User: The target is a glyoxalase, and the site combines an exposed strand, with backbone groups available for hydrogen bonding, and a sheet surface where methionines and aromatic rings lie among charged residues. How can one minibinder satisfy both?

Target sequence: MTVTVRETGKVGIPVAVKPIPEGYPRVTPYLCVDGAAAAIDFYVSVLGAVERMRMPAPGGTIGHAELTLGNSVIMLADEFPSMDFRSPKTVGGTPITLHLYVEDVDAVFAKALARGAKELSPVKDEFYGDRTGQLEDPFGHRWNLATHVEDVPEEEMEKRAKEALQSVQPPSDAA

Starting binder: SVEEAFREVFEKVLENPGRIFEIEIRLDKDRTIFYTLYKVNNNFYVKIKTIDRAKGTVRELEFELPNFIFYRMLAILQ

The predicted pose of the binder on its target:
Amino acid sequence: MTVTVRETGKVGIPVAVKPIPEGYPRVTPYLCVDGAAAAIDFYVSVLGAVERMRMPAPGGTIGHAELTLGNSVIMLADEFPSMDFRSPKTVGGTPITLHLYVEDVDAVFAKALARGAKELSPVKDEFYGDRTGQLEDPFGHRWNLATHVEDVPEEEMEKRAKEALQSVQPPSDAA
Amino acid sequence: SVEEAFREVFEKVLENPGRIFEIEIRLDKDRTIFYTLYKVNNNFYVKIKTIDRAKGTVRELEFELPNFIFYRMLAILQ
């Protein structure tokens, strides 16, 4: 492996400030992980992410990386305590769940568990036509994985929602 | 090292607006990655070109690197 730096040219005068840079969705999660190289491998092989770039940090860690997931972008990097950039493992949890639609939630969920993810909710059909499961990945981030499996007609949806809400009733003292 | 090359280029890009700097990383006989960075006004840009001669592929992506990412990396590479 060899590494070379060189100056290759100059650019012309730019025109205008762009308040929203191209190449990013309006909201992009920035995940802190302990072991970003392994996290990239997990997200690429399990969730179908595509690595867009990675940039180094001291000690062979990753200072910044970006993955695409279809039309979305995820940023991630290793912990950097002097900037108070800490992973869920270090802080003891995360309040955020990332919702991701995939083509085959059963296959993705099983693969995630086989590679060290922890099941939080099993994959099941929800009344609204999604097949959904929730897991915690090996780096402590939470994912709600889903596949849309049924386009439920409006009248049927109202019926199913009514039945689902009735099953979620306050506990009774007669229990 | 790759880390030293990034440090050098980030500093040069910051100090030399309008000049284009490249990091060439030859991984092995078949694979090479180019990072091209430059500053135009207060905006930073990165182009990433990956060549795999064994597969006969060339991939290239260019986009604006947000200021907060540029300055984060500059601080990290200290």

Model: The binder pairs its first strand with target residues T2 to V11, while its two helices and other strands cover the surface around target M55, Y30 and R52. All structures and binding effects here are inferred by computation, not observed.

User: How is binding affected by the binder mutations E8V, F21N and Y38W?

Model: It isn't, really, in the prediction, so the starting design remains the running best. In the first helix, V8 loses the glutamate's contact with target V5. In the first strand, N21 only grazes target E7, where the phenyl ring rests before the change. W38 meets target V11 as tyrosine does. The weakened contacts seem dispensable in this combination.

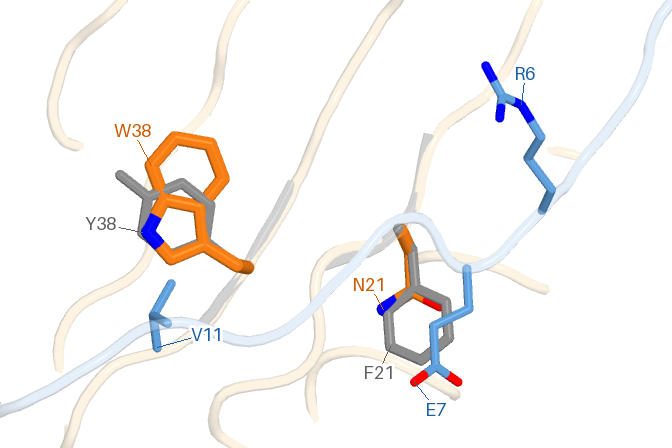
F21N and Y38W are shown near target R6, E7 and V11, with old side chains gray, new ones orange and target residues blue. The close-ups each come from a single predicted structure, whose polar contacts are dashed; a bond that most other predictions lack is treated as absent in the text.

User: Do E3K, A5N and E8D impair binding?

Model: Yes, predicted binding is impaired, and the variant is dropped. All three sit in the first helix. K3 still meets target P58, N5 gains contact with target V3 and V5, and the shorter D8 hardly reaches that V5. Binder F6 also leaves target M55, so a shifted helix may be costing hydrophobic contact.

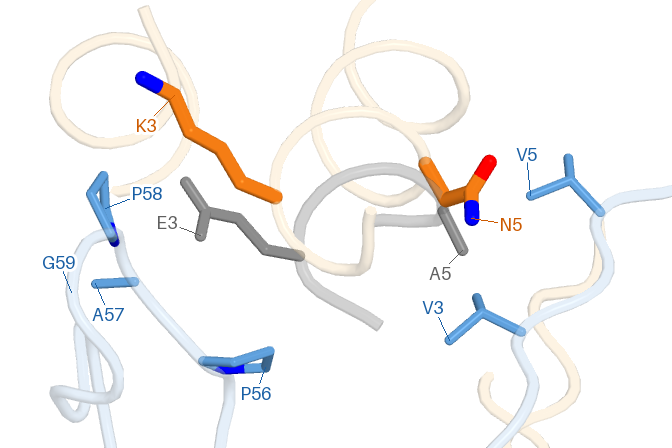
E3K and A5N are shown with target V3, V5 and P56 to G59.

User: If F10M and I23H were made, would binding suffer?

Model: Yes, it is expected to suffer, so neither is kept. Beforehand, binder F10 lies against target M55, and binder I23 only brushes target V3 to V5. The variant cannot be placed reliably on the target, leaving its contacts unknown. Losing an aromatic ring or making the strand more polar could each be responsible.

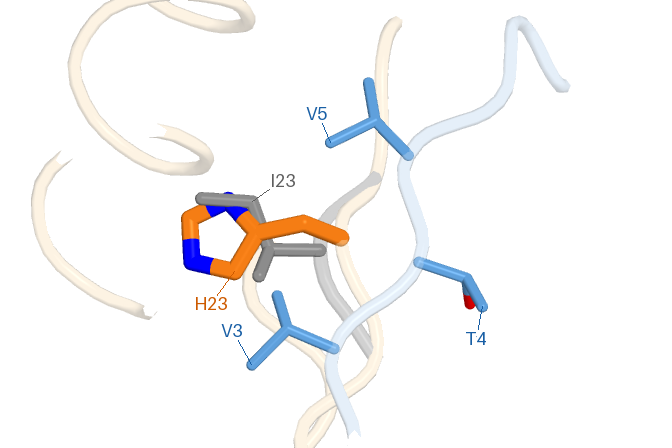
I23H is shown with target V3, T4 and V5.

User: What do S1G and M73Q do to binding?

Model: They improve it in the prediction, making this the running best. Position 1 skims target V3 either way. In the second helix, Q73 keeps methionine's contacts with target M55, G63 and H64 and adds hydrogen bonds to the backbone of target P56 and H64. Similar reach with an amide tip plausibly explains the gain, though the mutation is not tested alone.

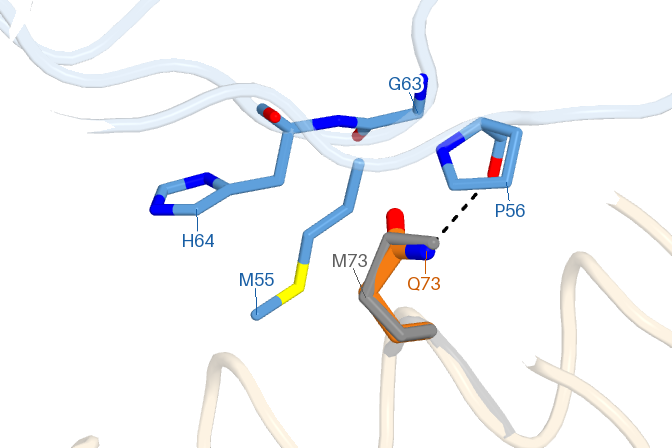
M73Q is shown with target M55, P56, G63 and H64.

User: Do I20K and F63L weaken binding?

Model: No, they improve modelled binding, and both join the running best. K20 keeps the backbone hydrogen bonds to target T8 and G9 but loses contact with target K10. In the fourth strand, L63 touches target R52, whereas phenylalanine also reaches target Y24 and M53. These reduced contacts don't explain the gain.

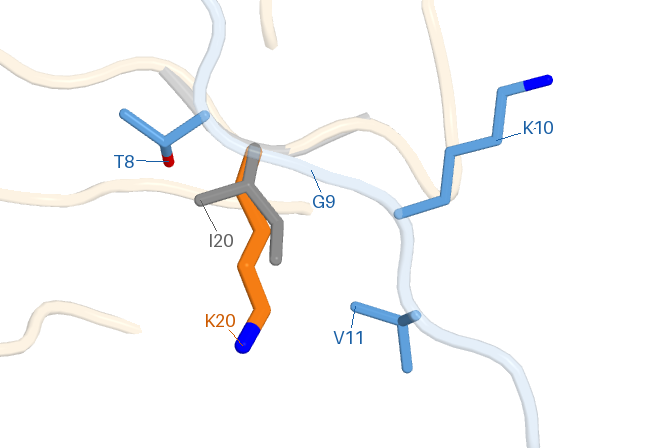
I20K is shown with target T8 to V11.

User: Would binding suffer with R26A, P66A and I69Y?

Model: Yes, severely, by prediction, and the variant is discarded. A26 preserves the backbone bond to target T2, but loop residue A66 loses proline's contact with target Y24. Y69 adds target Y30 to isoleucine's partners, target H64 and M75, while binder F68 loses that same Y30. The larger ring may crowd its neighbour, and removing proline may loosen the loop.

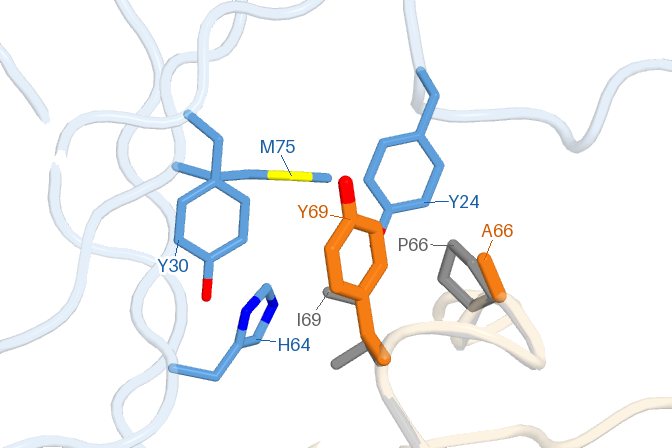
I69Y and P66A are shown with target Y24, Y30, H64 and M75.

User: How is binding affected by I23G and R72S?

Model: Very negatively, in the prediction, so the running best stands. Binder R72 hydrogen-bonds to target Y30 and the target G63 backbone, and leans on target M83. No dependable arrangement emerges for the variant, but serine is probably too short to do the same. Binder I23 has little target contact to lose, though glycine could destabilize its strand.

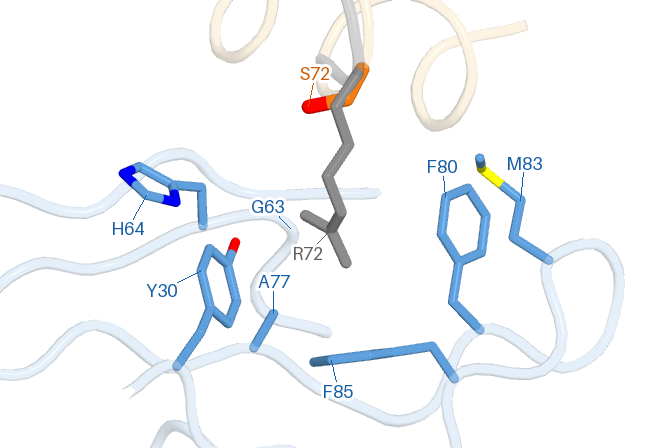
R72S is shown with target residues including Y30, G63 and M83.

User: Do V40A, L65M and Q73L impair binding?

Model: Yes, computed binding is weaker, and none is retained. A40 keeps target V11 but loses P14, and M65 keeps target M55 but loses M53. L73 has the same packing partners as glutamine, yet its side chain cannot hydrogen-bond to the target backbone. That supports a role for the amide, although the other losses may contribute.

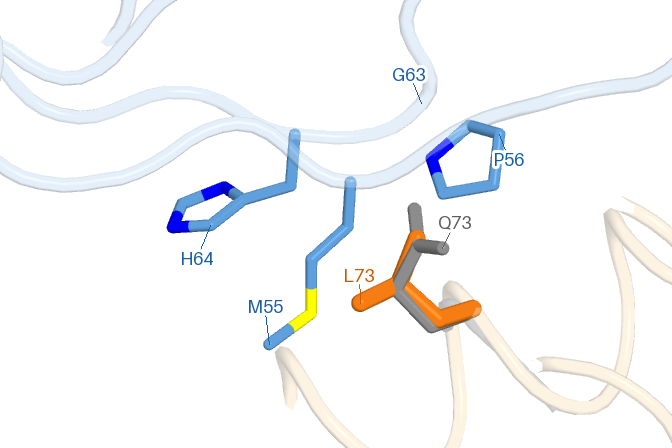
Q73L is shown with target M55, P56, G63 and H64.

User: If E4D and L63Q were made, would binding suffer?

Model: No, it is predicted to hold steady, and the running best is unchanged. Position 4 has no lasting target contact either way. Q63 replaces leucine's packing against target R52 with hydrogen bonds to target Y24, R52 and E66, and touches target M53. The new bonds may only repay the cost of stripping water from these polar groups.

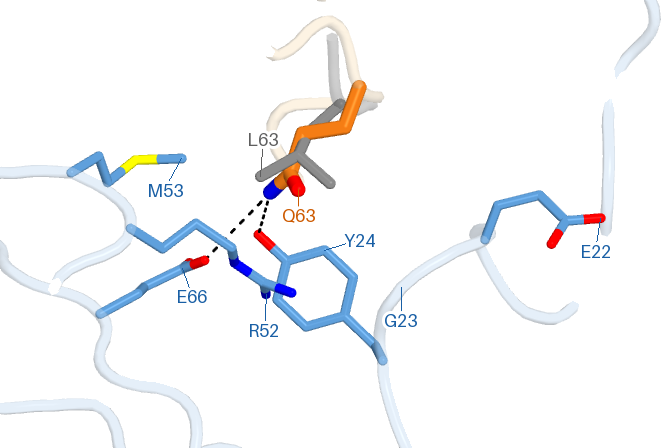
L63Q is shown with target residues including Y24, R52, M53 and E66.

User: How does binding respond to V2L, R19S and E22R?

Model: Hardly at all in the model, so they are left behind. L2 stays on target P56 and trades target M1 for V3. S19 replaces a salt bridge to target E7 with hydrogen bonds to target E7 and K10. R22 loses the salt bridge to target R6 but keeps the backbone bond, suggesting that strand pairing matters more than these charge pairs.

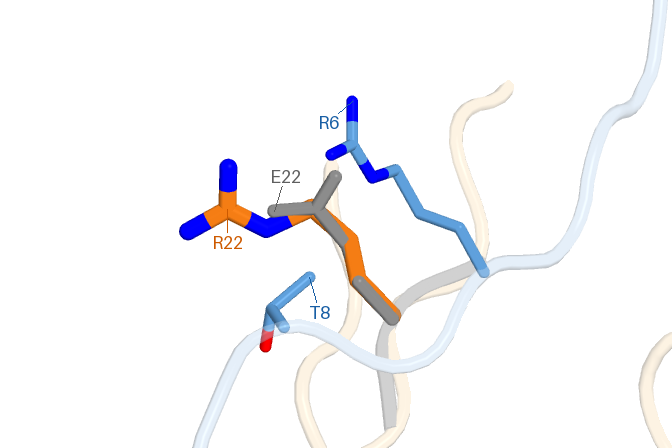
E22R is shown with target R6 and T8.

User: Do R26K and A75F impair binding?

Model: No, predicted binding is left intact, though neither is adopted. K26 makes the same backbone bond to target T2 as arginine. In the second helix, F75 rests on target M83, which alanine scarcely reaches, but the added contact brings no evident benefit.

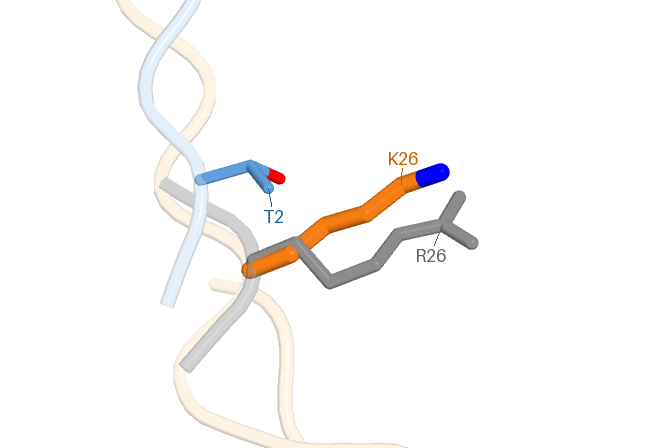
R26K is shown with target T2.

User: Would Y38W, E64Q and A75E hurt binding?

Model: No, it is actually expected to improve, and this becomes the running best. W38 and Q64 keep their predecessors' contacts with target V11 and P21, respectively. E75 now rests on target M83, and binder I76 gains target G63. Since W38 and a contact from position 75 both occur in neutral variants, the altered charges may matter, but the contacts don't settle it.

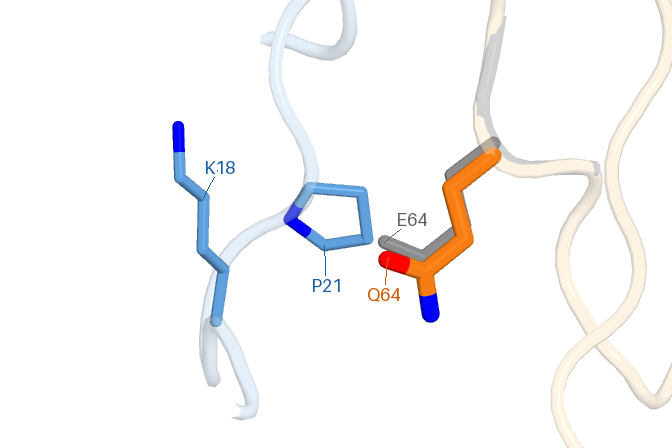
E64Q is shown with target K18 and P21.

User: How is binding affected by I23Q, V40F and L61Y?

Model: It falls sharply in the prediction, and the variant is rejected. F40 still meets target V11 and P14, Y61 still meets target R52, and Q23 remains marginal to the interface. Elsewhere, binder E8, I25 and L77 lose target V5, V3 and P56, respectively, while other contacts form. The bulkier rings or the polar residue at 23 may disturb how the binder folds and sits.

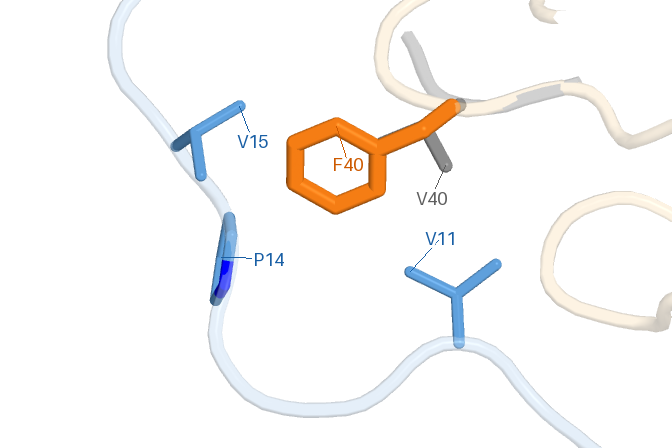
V40F is shown with target V11, P14 and V15.

User: Do F6V, F21T and Y35W impair binding?

Model: Yes, modelled binding is greatly impaired, so none carries forward. V6 keeps target P56 but loses M55, and T21 retains only a glancing contact with target E7. In the second strand, W35 touches target M55 but gives up tyrosine's hydrogen bond to the target R54 backbone. An earlier variant tolerates losing F21, so positions 6 and 35 are likelier causes.

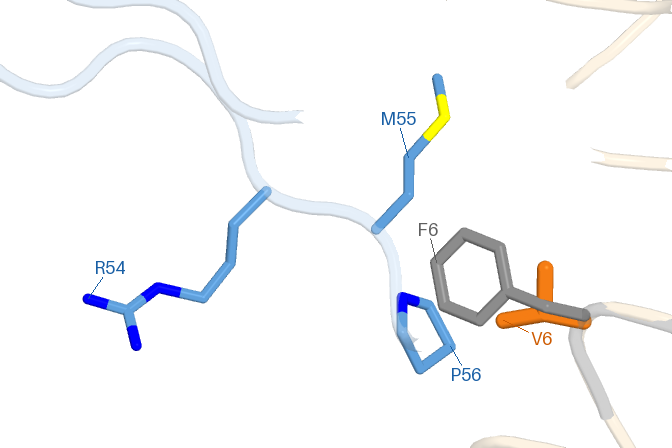
F6V is shown with target R54, M55 and P56.

User: If L65M and L77F were made, would binding suffer?

Model: No, it is computed to stay about level, and both leucines remain. M65 keeps target M53 but loses M55, while F77, near the binder's end, largely loses leucine's contact with target P56. This tolerance hints that the earlier loss involving L65M owes more to V40A or Q73L.

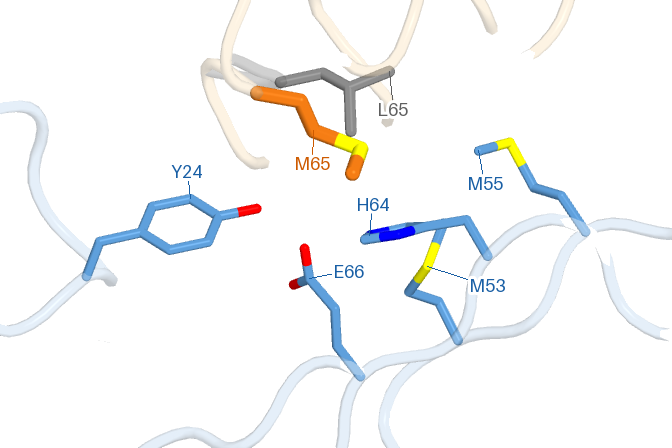
L65M is shown with target Y24, M53, M55, H64 and E66.

User: What effect do R19L and R26Y have on binding?

Model: Little is predicted, so the running best stays. L19 exchanges the salt bridge to target E7 for packing against target K10, and Y26 maintains the backbone bond to target T2. Main-chain bonding needs no particular side chain, which may explain the tolerance at 26.

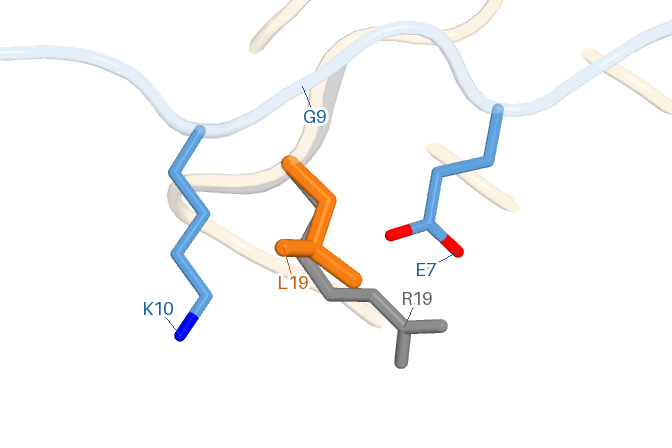
R19L is shown with target E7, G9 and K10.

User: Do K20R and E22A impair binding?

Model: No, predicted binding is about the same, and neither is taken up. R20 loses contact with target V11, and A22 loses the salt bridge to target R6 and the packing against target R6 and T8. Both keep their backbone hydrogen bonds, again suggesting that the main chain secures this strand.

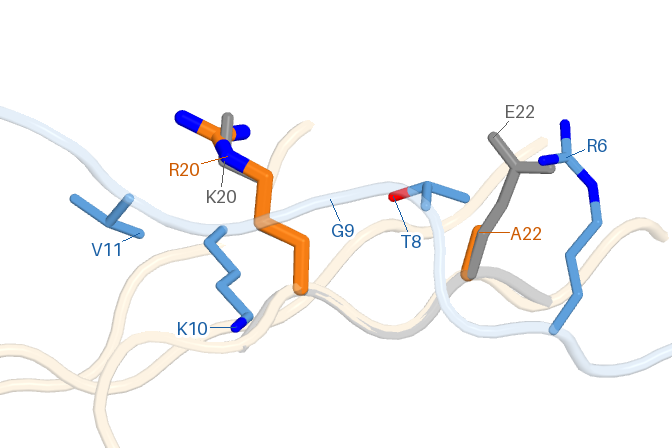
K20R and E22A are shown with target R6 and T8 to V11.

User: Which design is best overall?

Model: The one carrying S1G, I20K, Y38W, F63L, E64Q, M73Q and A75E. It is predicted to bind far better than the start, with a confidently modelled interface.

Final binder: GVEEAFREVFEKVLENPGRKFEIEIRLDKDRTIFYTLWKVNNNFYVKIKTIDRAKGTVRELELQLPNFIFYRQLEILQ

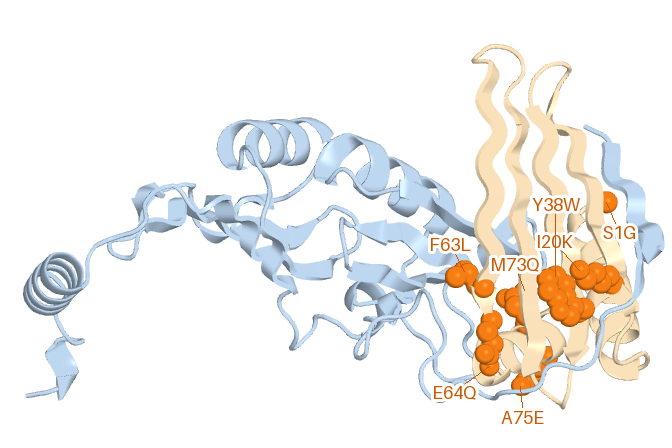
The final complex is shown with the target pale blue, the binder pale orange and side chains that differ from the start as orange spheres.

User: What does this target want from a binder?

Model: The predictions favor backbone pairing from binder positions 18 to 26 along target T2 to V11, where the salt bridges appear optional. They favor hydrophobic cover from binder F6 and F10 over target M55, from binder P66 against target Y24, and from binder F68 and I69 around target Y30 and M75. They also favor polar side chains that reach the target backbone, as binder Y35, R72 and Q73 do, whereas extra hydrogen bonds from position 63 bring no clear gain.

Because the mutations come in groups, individual blame is uncertain. Still, the predictions argue against shrinking binder F6 or R72, replacing Y35 or P66, removing the amide at 73, and putting large rings at 40, 61 or 69. They also favor keeping binder I23 hydrophobic: it hardly contacts the target, yet every variant with a polar residue or glycine there fares worse.